Edits to a nanobody designed against gluconate 5-dehydrogenase

The starting design was a 119-residue nanobody, modelled against a site made mostly of loops on bacterial gluconate 5-dehydrogenase.

Target sequence: MGHHVMELFRLNGRTALVTGGARNLGRDMAEALAEAGADVAITSRHLDQAEATAEALASSTGRTVRPYQLEVTDEAQVVDVIGRVISDFGQLDVLVNNAGNIQHSAHLEQRTREDWDYTFAANTTSTFLCAREAARHMKPRGTGTIINIASISGMMGKDRSIYDGLDMVGVTIDYSAAKGAVINMTRDLACYLGPHGIRVNSISTSGFERNQPEPFLERYRPQHPLGRIGEDGKDIKGAVVYLASEAAAWVSGHNLVLDGGFSAW

Starting nanobody: ELQLVESGGGLVQAGGSLTVSCAASGDLSDILAMGWSRQAPGKERELVAEINDDGSIYYADTVKGRFTISRDNAKNTLYLQMNSLKPEDTAMYYCAAVKWIEFLVFYHWGQGTQVTVSG

Predicted complex (target, then binder):
Amino acid sequence: MGHHVMELFRLNGRTALVTGGARNLGRDMAEALAEAGADVAITSRHLDQAEATAEALASSTGRTVRPYQLEVTDEAQVVDVIGRVISDFGQLDVLVNNAGNIQHSAHLEQRTREDWDYTFAANTTSTFLCAREAARHMKPRGTGTIINIASISGMMGKDRSIYDGLDMVGVTIDYSAAKGAVINMTRDLACYLGPHGIRVNSISTSGFERNQPEPFLERYRPQHPLGRIGEDGKDIKGAVVYLASEAAAWVSGHNLVLDGGFSAW
Amino acid sequence: ELQLVESGGGLVQAGGSLTVSCAASGDLSDILAMGWSRQAPGKERELVAEINDDGSIYYADTVKGRFTISRDNAKNTLYLQMNSLKPEDTAMYYCAAVKWIEFLVFYHWGQGTQVTVSG
Repeated sequence: MGHHVMELFRLNGRTALVTGGARNLGRDMAEALAEAGADVAITSRHLDQAEATAEALASSTGRTVRPYQLEVTDEAQVVDVIGRVISDFGQLDVLVNNAGNIQHSAHLEQRTREDWDYTFAANTTSTFLCAREAARHMKPRGTGTIINIASISGMMGKDRSIYDGLDMVGVTIDYSAAKGAVINMTRDLACYLGPHGIRVNSISTSGFERNQPEPFLERYRPQHPLGRIGEDGKDIKGAVVYLASEAAAWVSGHNLVLDGGFSAW
Repeated sequence: ELQLVESGGGLVQAGGSLTVSCAASGDLSDILAMGWSRQAPGKERELVAEINDDGSIYYADTVKGRFTISRDNAKNTLYLQMNSLKPEDTAMYYCAAVKWIEFLVFYHWGQGTQVTVSG
């Protein structure tokens, strides 16, 4: 039985859910999955943003793209929305846990217990809740894949001297801790779900171009051996399709580092 | 392109009140929160108050109980009501949009409005 390599990347007949899929990396990943042939559900805290993005992606890709309102910190909403996605599409084959948030800016000494708890709820607990609900569907089917979006800040400490004099907070400590938890949770979920035919992986990224202050970018770009940061609308697309598809059929528990070489030297 | 225009600053007597406002226009994407910071001459910029998109609010200890942050989403306008003003509140007050993109927290600043408390 021949397996043309390009056919291994196709997602025809599959349904994907991308949390936080209305904007930024979530939109890029939803677009890529649809371009690869999947039908896609996207969520946002703001239904109108999800609706606008779903319409645009359906038009440009020719696939079914459906919007859902979801606050990922609300367990009842997670259960309800994932149940509705499964009912509306008939199946769920790919979950991308991309939604995340923090609540307030502040340096370490001004971050509150409430800020810490919110950051874990929005980034780590939400990933667990969505994975749990997806797994309840995928396990009886004996198939599925889960992709958790993490960060290089979850796998290494950050040099904050690049913010000196720039009136920036940069990365917050609670976010780094929360993304570290996502990376290791991915590993253990892969071990638990692997016997049921479900793969679980993470993508840990460095920053993407989003009109950040140029004095910061002048310091940040050279920290990447490739001499640039991520290109919006492009650089995450291949990674998410690879991990979602049969091209990654023997990849599970992996933290795919997508950082232009930032963490390699 | 996001633009933030502050107004309402001025001279006020100690113990008095003043409201400053900030009109936001242009690209409002990726805004986590809106807030006010202030900078007195020779000092570092200090976060004063911040209101998240979900409505949660932060106040610096130095202004808690005296200042109130609010917003009008229909007008994309942020307000800071400052009561019981003290001479140490004298500063340039900057409106900020707090940008959060994946992991990075940074600000987009307005030009500022001067508040001077005499007295």

Residues are numbered sequentially along each chain, not by an antibody scheme. The nanobody's CDR2 lay along the target loop carrying Gln103, His104 and Ser105. In CDR1, Asp30 formed a salt bridge with target Arg23, and Leu32 rested on target Ile102. CDR3 spread largely hydrophobic side chains over target Met168, Val169, Tyr175, Pro213 and Phe216, and its Val105 made backbone hydrogen bonds with target Val169 and Gly170.

All structures and effects on binding were computed, not measured. Each candidate was compared with the parent sequence, the best design up to that point.

1. The CDR2 edits N52S and Y58K were together predicted to improve binding. Binder Tyr58 had rested against target His104; lysine kept that contact and added a salt bridge to Asp115 on a target helix. Binder Ser52 gave up the asparagine's hydrogen bond to the target Gln103 backbone and lay against His104 instead. The new charge pair was a plausible source of the gain, although neither edit was tried alone. Both were carried forward.

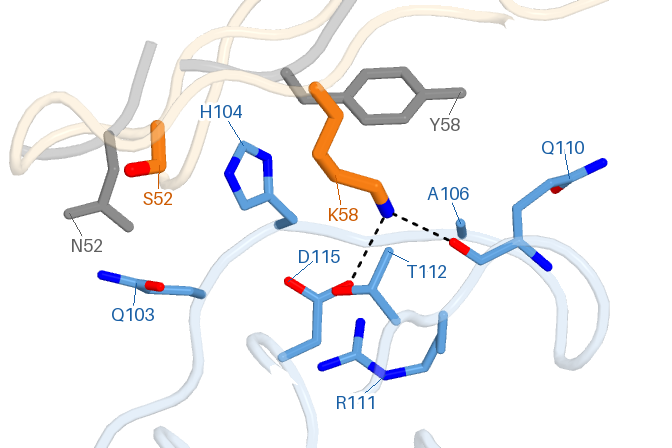
N52S and Y58K near target Gln103, His104 and Asp115, with old side chains in gray, new ones in orange and target residues in blue. These views use one predicted model apiece and draw its polar contacts as dashes; the text follows the consensus of the predictions, so the two can differ.

2. The candidate carrying S56T in CDR2 and F103S in CDR3 ranked level with the parent sequence. Binder Thr56 lost the serine's hydrogen bonds to target His104. Binder Phe103 had touched target Val171, Tyr175 and Ser206, whereas serine kept only Tyr175 but hydrogen-bonded to it. This suggested that a polar contact could make up for the ring, though the edits might have offset each other. Neither was kept.

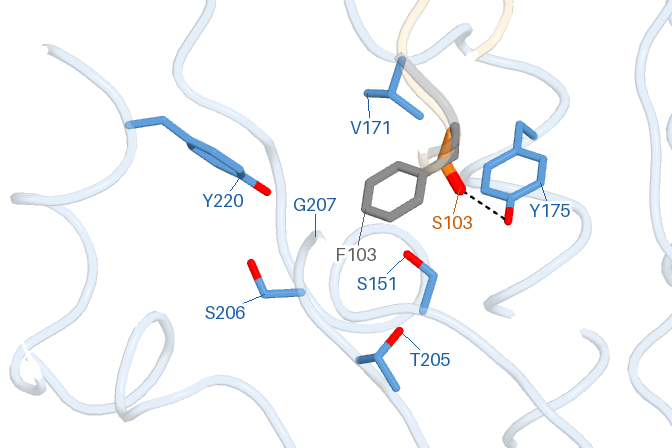
F103S beside target Ser151, Val171, Tyr175 and Ser206.

3. With L32F in CDR1 and V105I in CDR3, the nanobody was predicted to bind better. Binder Phe32 covered target Ile102, Gln103 and His104, as leucine had in the parent sequence. Binder Ile105 preserved the valine's packing and backbone hydrogen bonds and also reached target Ile102. Slightly larger nonpolar side chains may have filled the space along this loop more closely, but their contributions could not be separated. Both entered the parent sequence.

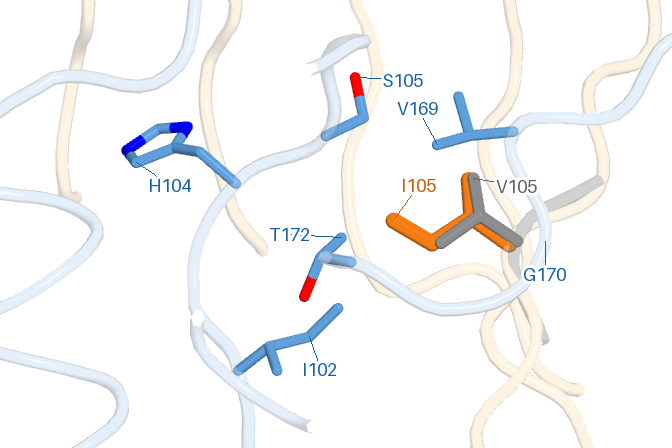
V105I among target Ile102, Ser105, Val169 and Gly170.

4. Combining I105K and F106W in CDR3 gave a candidate that ranked far worse. No reliable bound structure emerged, so only the old contacts offered clues. Lysine put a charge where binder Ile105 had met the nonpolar target residues Ile102 and Val169, while tryptophan added bulk where binder Phe106 had fitted against target Met168, Gln212, Pro213 and Phe216. Either could have been responsible, and both were dropped.

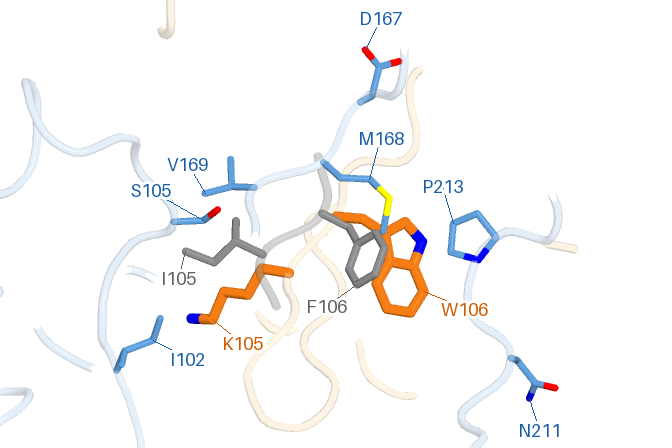
I105K and F106W with target Ile102, Met168, Val169 and Pro213.

5. I57T in CDR2 and I101G in CDR3 were predicted to be harmless as a pair, but brought no gain and were not retained. Binder position 57 only grazed target His104 with either side chain. Glycine gave up most of binder Ile101's contact with target Arg210 and Gln212, while neighbouring binder Glu102 gained a backbone hydrogen bond to target Tyr175. The isoleucine's packing therefore seemed either minor or replaceable.

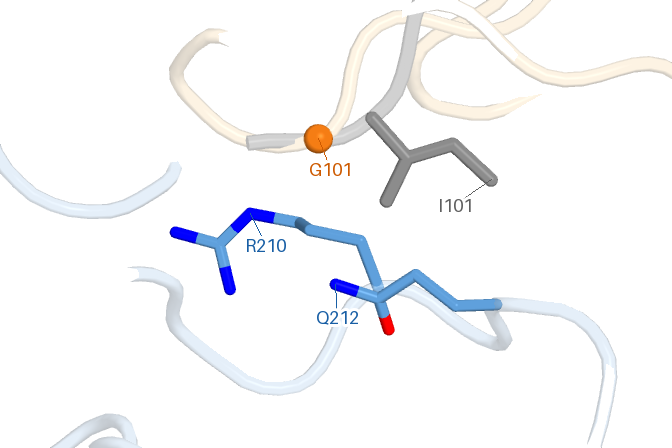
I101G next to target Arg210 and Gln212.

6. The single CDR1 edit S29Y left the ranking about unchanged. Neither serine nor tyrosine made a persistent contact with the target, so the added ring presumably had nothing to contribute. The parent sequence kept Ser29.

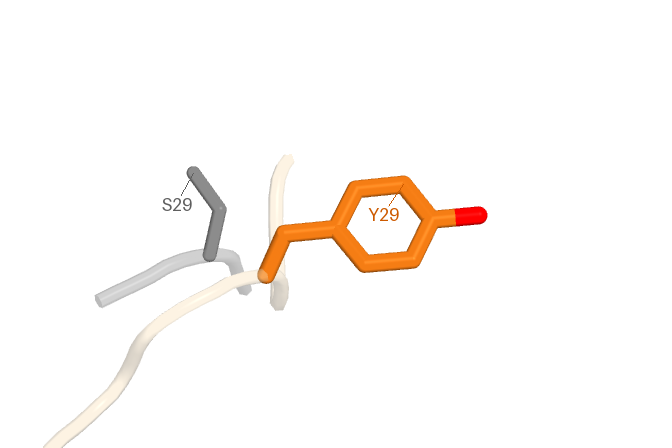
S29Y, with no target residue near enough to be drawn.

7. On its own, F103E in CDR3 was predicted to stabilize the complex. Glutamate gave up the phenylalanine's contacts with target Val171 and Ser206, stayed against Tyr175 and formed a hydrogen bond with target Ser151. A carboxylate is a good acceptor for hydroxyl groups, and this hydroxyl-rich patch apparently suited it better than a nonpolar ring. The shorter serine of candidate 2 had made no bond to target Ser151, so reach may have mattered as well as polarity. The edit was carried forward.

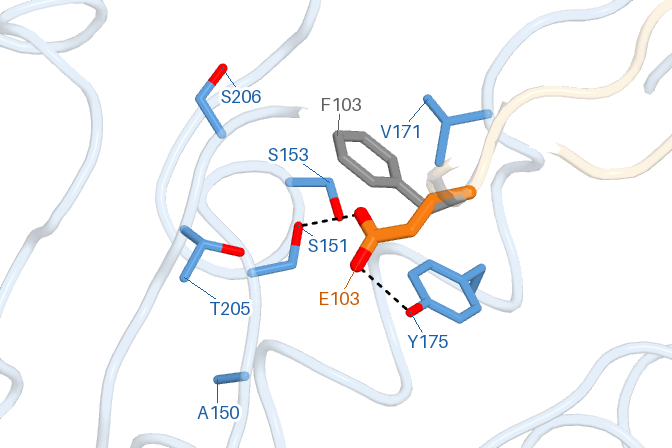
F103E surrounded by target Ser151, Ser153, Val171, Tyr175 and Ser206.

8. The candidate with L104G and F106I, both in CDR3, was predicted to bind worse. Binder Leu104 had nestled against target Met168, Gly170, Val171 and Phe216, and glycine retained only glancing contact. Isoleucine at binder position 106 also fell short of target Phe216. Both edits thus took nonpolar surface away from the same patch, which probably outweighed a new salt bridge between binder Asp53 and target Arg45. The pair was discarded.

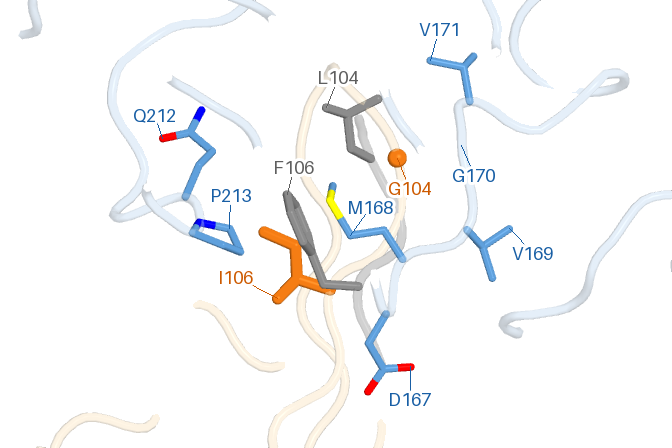
L104G and F106I near target Met168, Val171, Gln212 and Pro213.

9. D30Q in CDR1, together with I105R in CDR3, ranked far worse and was not kept. The nanobody could not be placed on the target with confidence. Glutamine removed the charge that had paired with target Arg23, and arginine brought a long, charged side chain to a largely nonpolar site. The resemblance to candidate 4 pointed toward binder position 105, although a second edit was present each time.

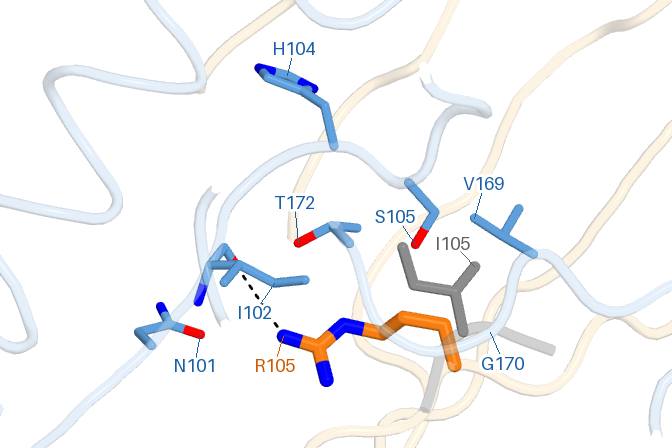
I105R with target Ile102, Ser105, Val169 and Gly170.

10. The CDR3 edits E103V and Y107F were jointly predicted to be harmful. Binder Val103 still touched target Tyr175 but could not hydrogen-bond to Ser151. Binder Phe107 kept the ring's packing but lost the tyrosine's hydrogen bonds to target Ser105 and the Ala106 backbone. Each edit removed a polar group that had a partner, a likely reason for the decline. The parent sequence was unchanged.

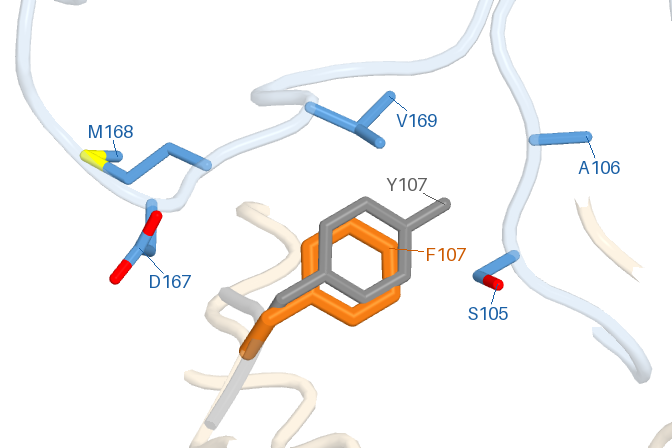
Y107F beside target Ser105, Ala106, Asp167 and Val169.

11. Pairing D54T in CDR2 with I101E in CDR3 was predicted to destabilize the complex. Binder Thr54 kept a hydrogen bond to target Gln103 and reached Tyr118. Binder Glu101 left target Gln212 but hydrogen-bonded to the target Phe208 backbone. Other bonds came and went, with binder Ser56 losing its bond to target Gln103, and the contacts did not clearly explain the result. Neither edit was retained.

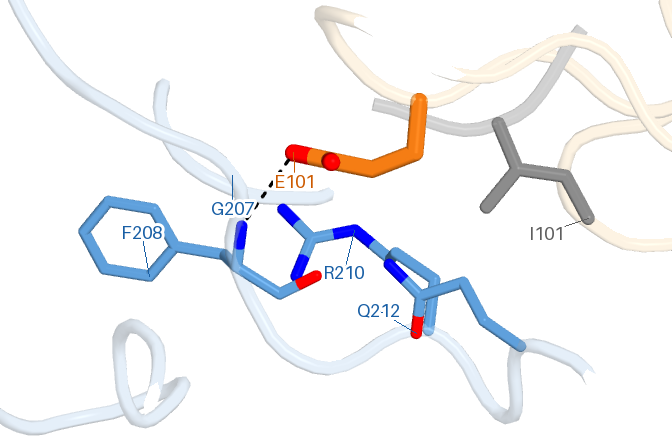
I101E near target Gly207, Phe208, Arg210 and Gln212.

12. With K58E in CDR2 and I105Y in CDR3, the nanobody was predicted to bind far worse. Reversing the charge at binder position 58 abolished the salt bridge to target Asp115 and the hydrogen bonds to the backbones of target Ser105 and Gln110. Binder Tyr105 touched more of the target than isoleucine had, but lost the backbone bond to target Gly170. Charge repulsion, crowding by the ring, or both may have been responsible. Both edits were dropped.

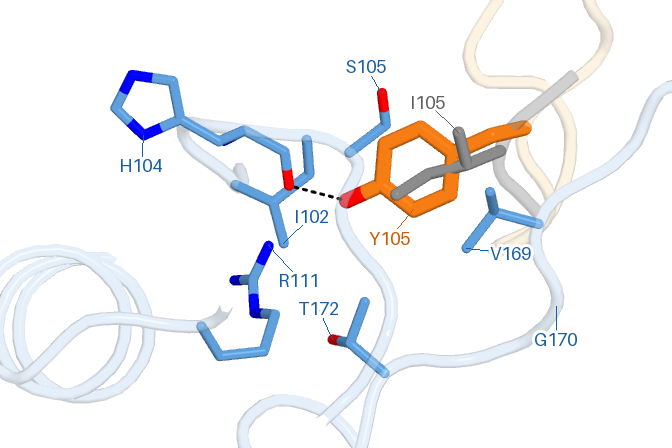
I105Y among target Ile102, His104, Val169, Gly170 and Thr172.

13. The candidate bearing F32T in CDR1 and S52Q in CDR2 ranked far worse and was set aside. Binder Phe32 had lain across target Ile102, Gln103 and His104, whereas threonine made no lasting contact. Binder Gln52 touched target Gln103 as serine had, but nearby binder Glu50 lost its hydrogen bond to target His104. Loss of the ring was the most visible explanation, though the longer glutamine may also have disturbed CDR2.

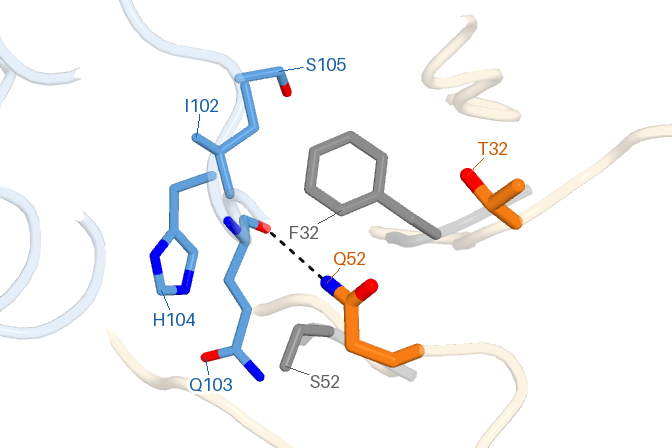
F32T and S52Q along target Ile102, Gln103, His104 and Ser105.

14. S29Y, applied to a parent sequence that now included F103E, was predicted to make little difference. The tyrosine only brushed target Arg23, consistent with a position at the margin of the interface. It was not carried forward.

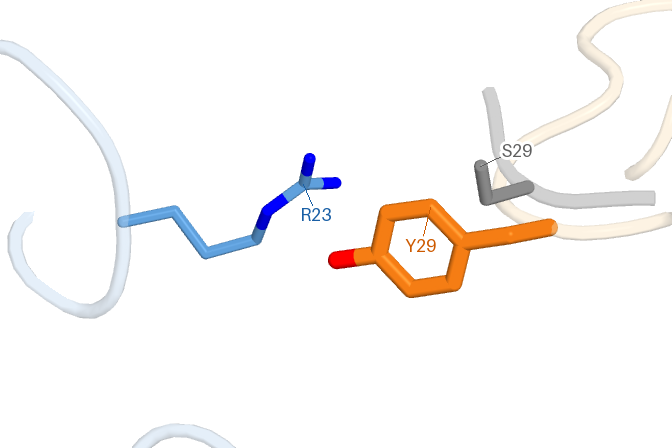
S29Y near target Arg23.

15. E103V and F106I, both in CDR3, together ranked worse. Valine again lacked the hydrogen bond to target Ser151, and isoleucine kept target Met168 and Pro213 but lost Gln212 and Phe216. The backbone bond between binder Ile105 and target Gly170 also disappeared, suggesting a looser fit of the loop. Neither edit was ever tried alone, so their shares of the loss remained uncertain. The parent sequence stood.

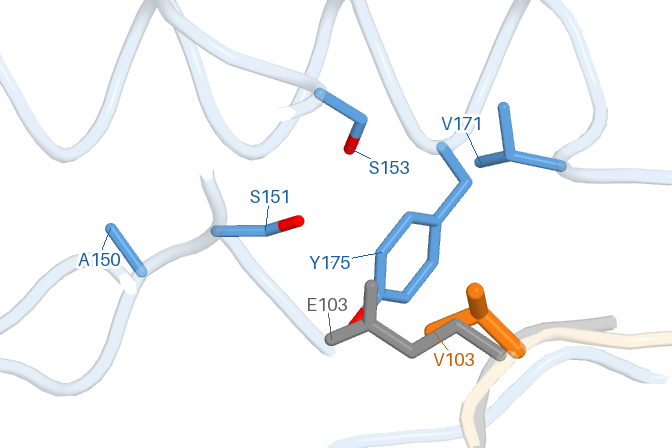
E103V beside target Ser151, Val171 and Tyr175.

16. The adjacent CDR3 edits F106L and Y107R were predicted to destabilize the complex severely. Binder Leu106 held only target Pro213, losing Met168, Gln212 and Phe216. Binder Arg107 scarcely reached target Ser105, Asp167 and Val169, and made none of the tyrosine's hydrogen bonds. The more flexible side chains apparently could not replace the broad surfaces of the rings. Neither was kept.

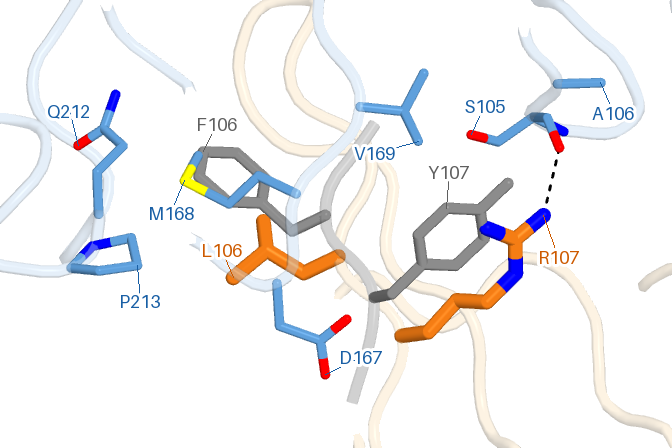
F106L and Y107R with target Ser105, Asp167, Met168, Val169 and Pro213.

17. Y107F alone, in CDR3, was predicted to be harmful. Phenylalanine preserved the packing and the backbone bond to target Asp167, and even added contact with Met168, but the hydrogen bonds to target Ser105 and Ala106 were lost. As in candidate 10, binder Leu47 and Lys58 also lost bonds to target Gln110 and Ser105, respectively. Since only a hydroxyl had been removed, that group probably helped seat this side of the interface. Binder Tyr107 was retained.

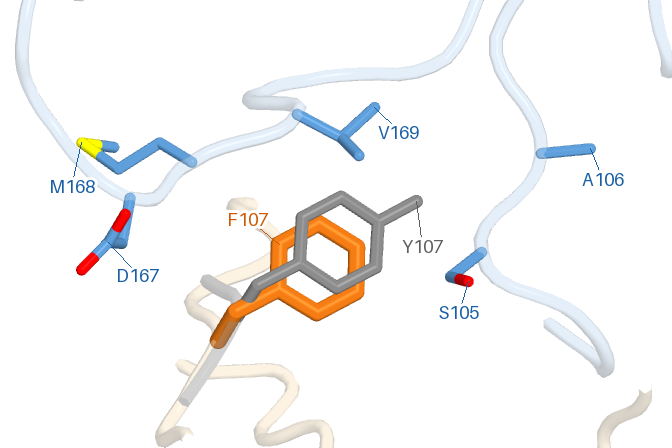
Y107F against target Ser105, Ala106, Asp167, Met168 and Val169.

The best design overall was candidate 7, which carried L32F, N52S, Y58K, F103E and V105I. It ranked far better than the starting design, and its interface was predicted with confidence.

Final nanobody: ELQLVESGGGLVQAGGSLTVSCAASGDLSDIFAMGWSRQAPGKERELVAEISDDGSIKYADTVKGRFTISRDNAKNTLYLQMNSLKPEDTAMYYCAAVKWIEELIFYHWGQGTQVTVSG

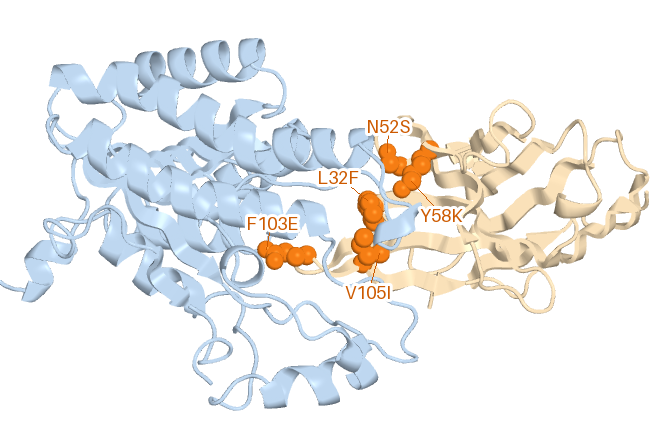
The whole final complex, with the target in pale blue, the nanobody in pale orange and the side chains that differ from the start as orange spheres.

The predictions favored a binder that gripped both the target's Ile102–Ser105 loop and its Asp167–Val171 loop. Binder position 105 bridged them and suited a branched nonpolar side chain, isoleucine in the best design. Binder Tyr107 also spanned them and did best with its hydroxyl intact. On the evidence of paired edits, large hydrophobic residues were preferred at binder position 32, against the first loop, and at 104 and 106, against target Met168 and Phe216. Charge was favored where it had a partner: binder Glu103 with target Ser151, and probably binder Lys58, introduced alongside the small Ser52, with target Asp115. Binder positions 29 and 57 appeared to matter little.

The changes to avoid, mostly also inferred from paired edits, were a charged or bulky residue at binder position 105, an acid at 58, valine in place of glutamate at 103, smaller side chains at 32, 104 or 106, and loss of the hydroxyl or ring at 107.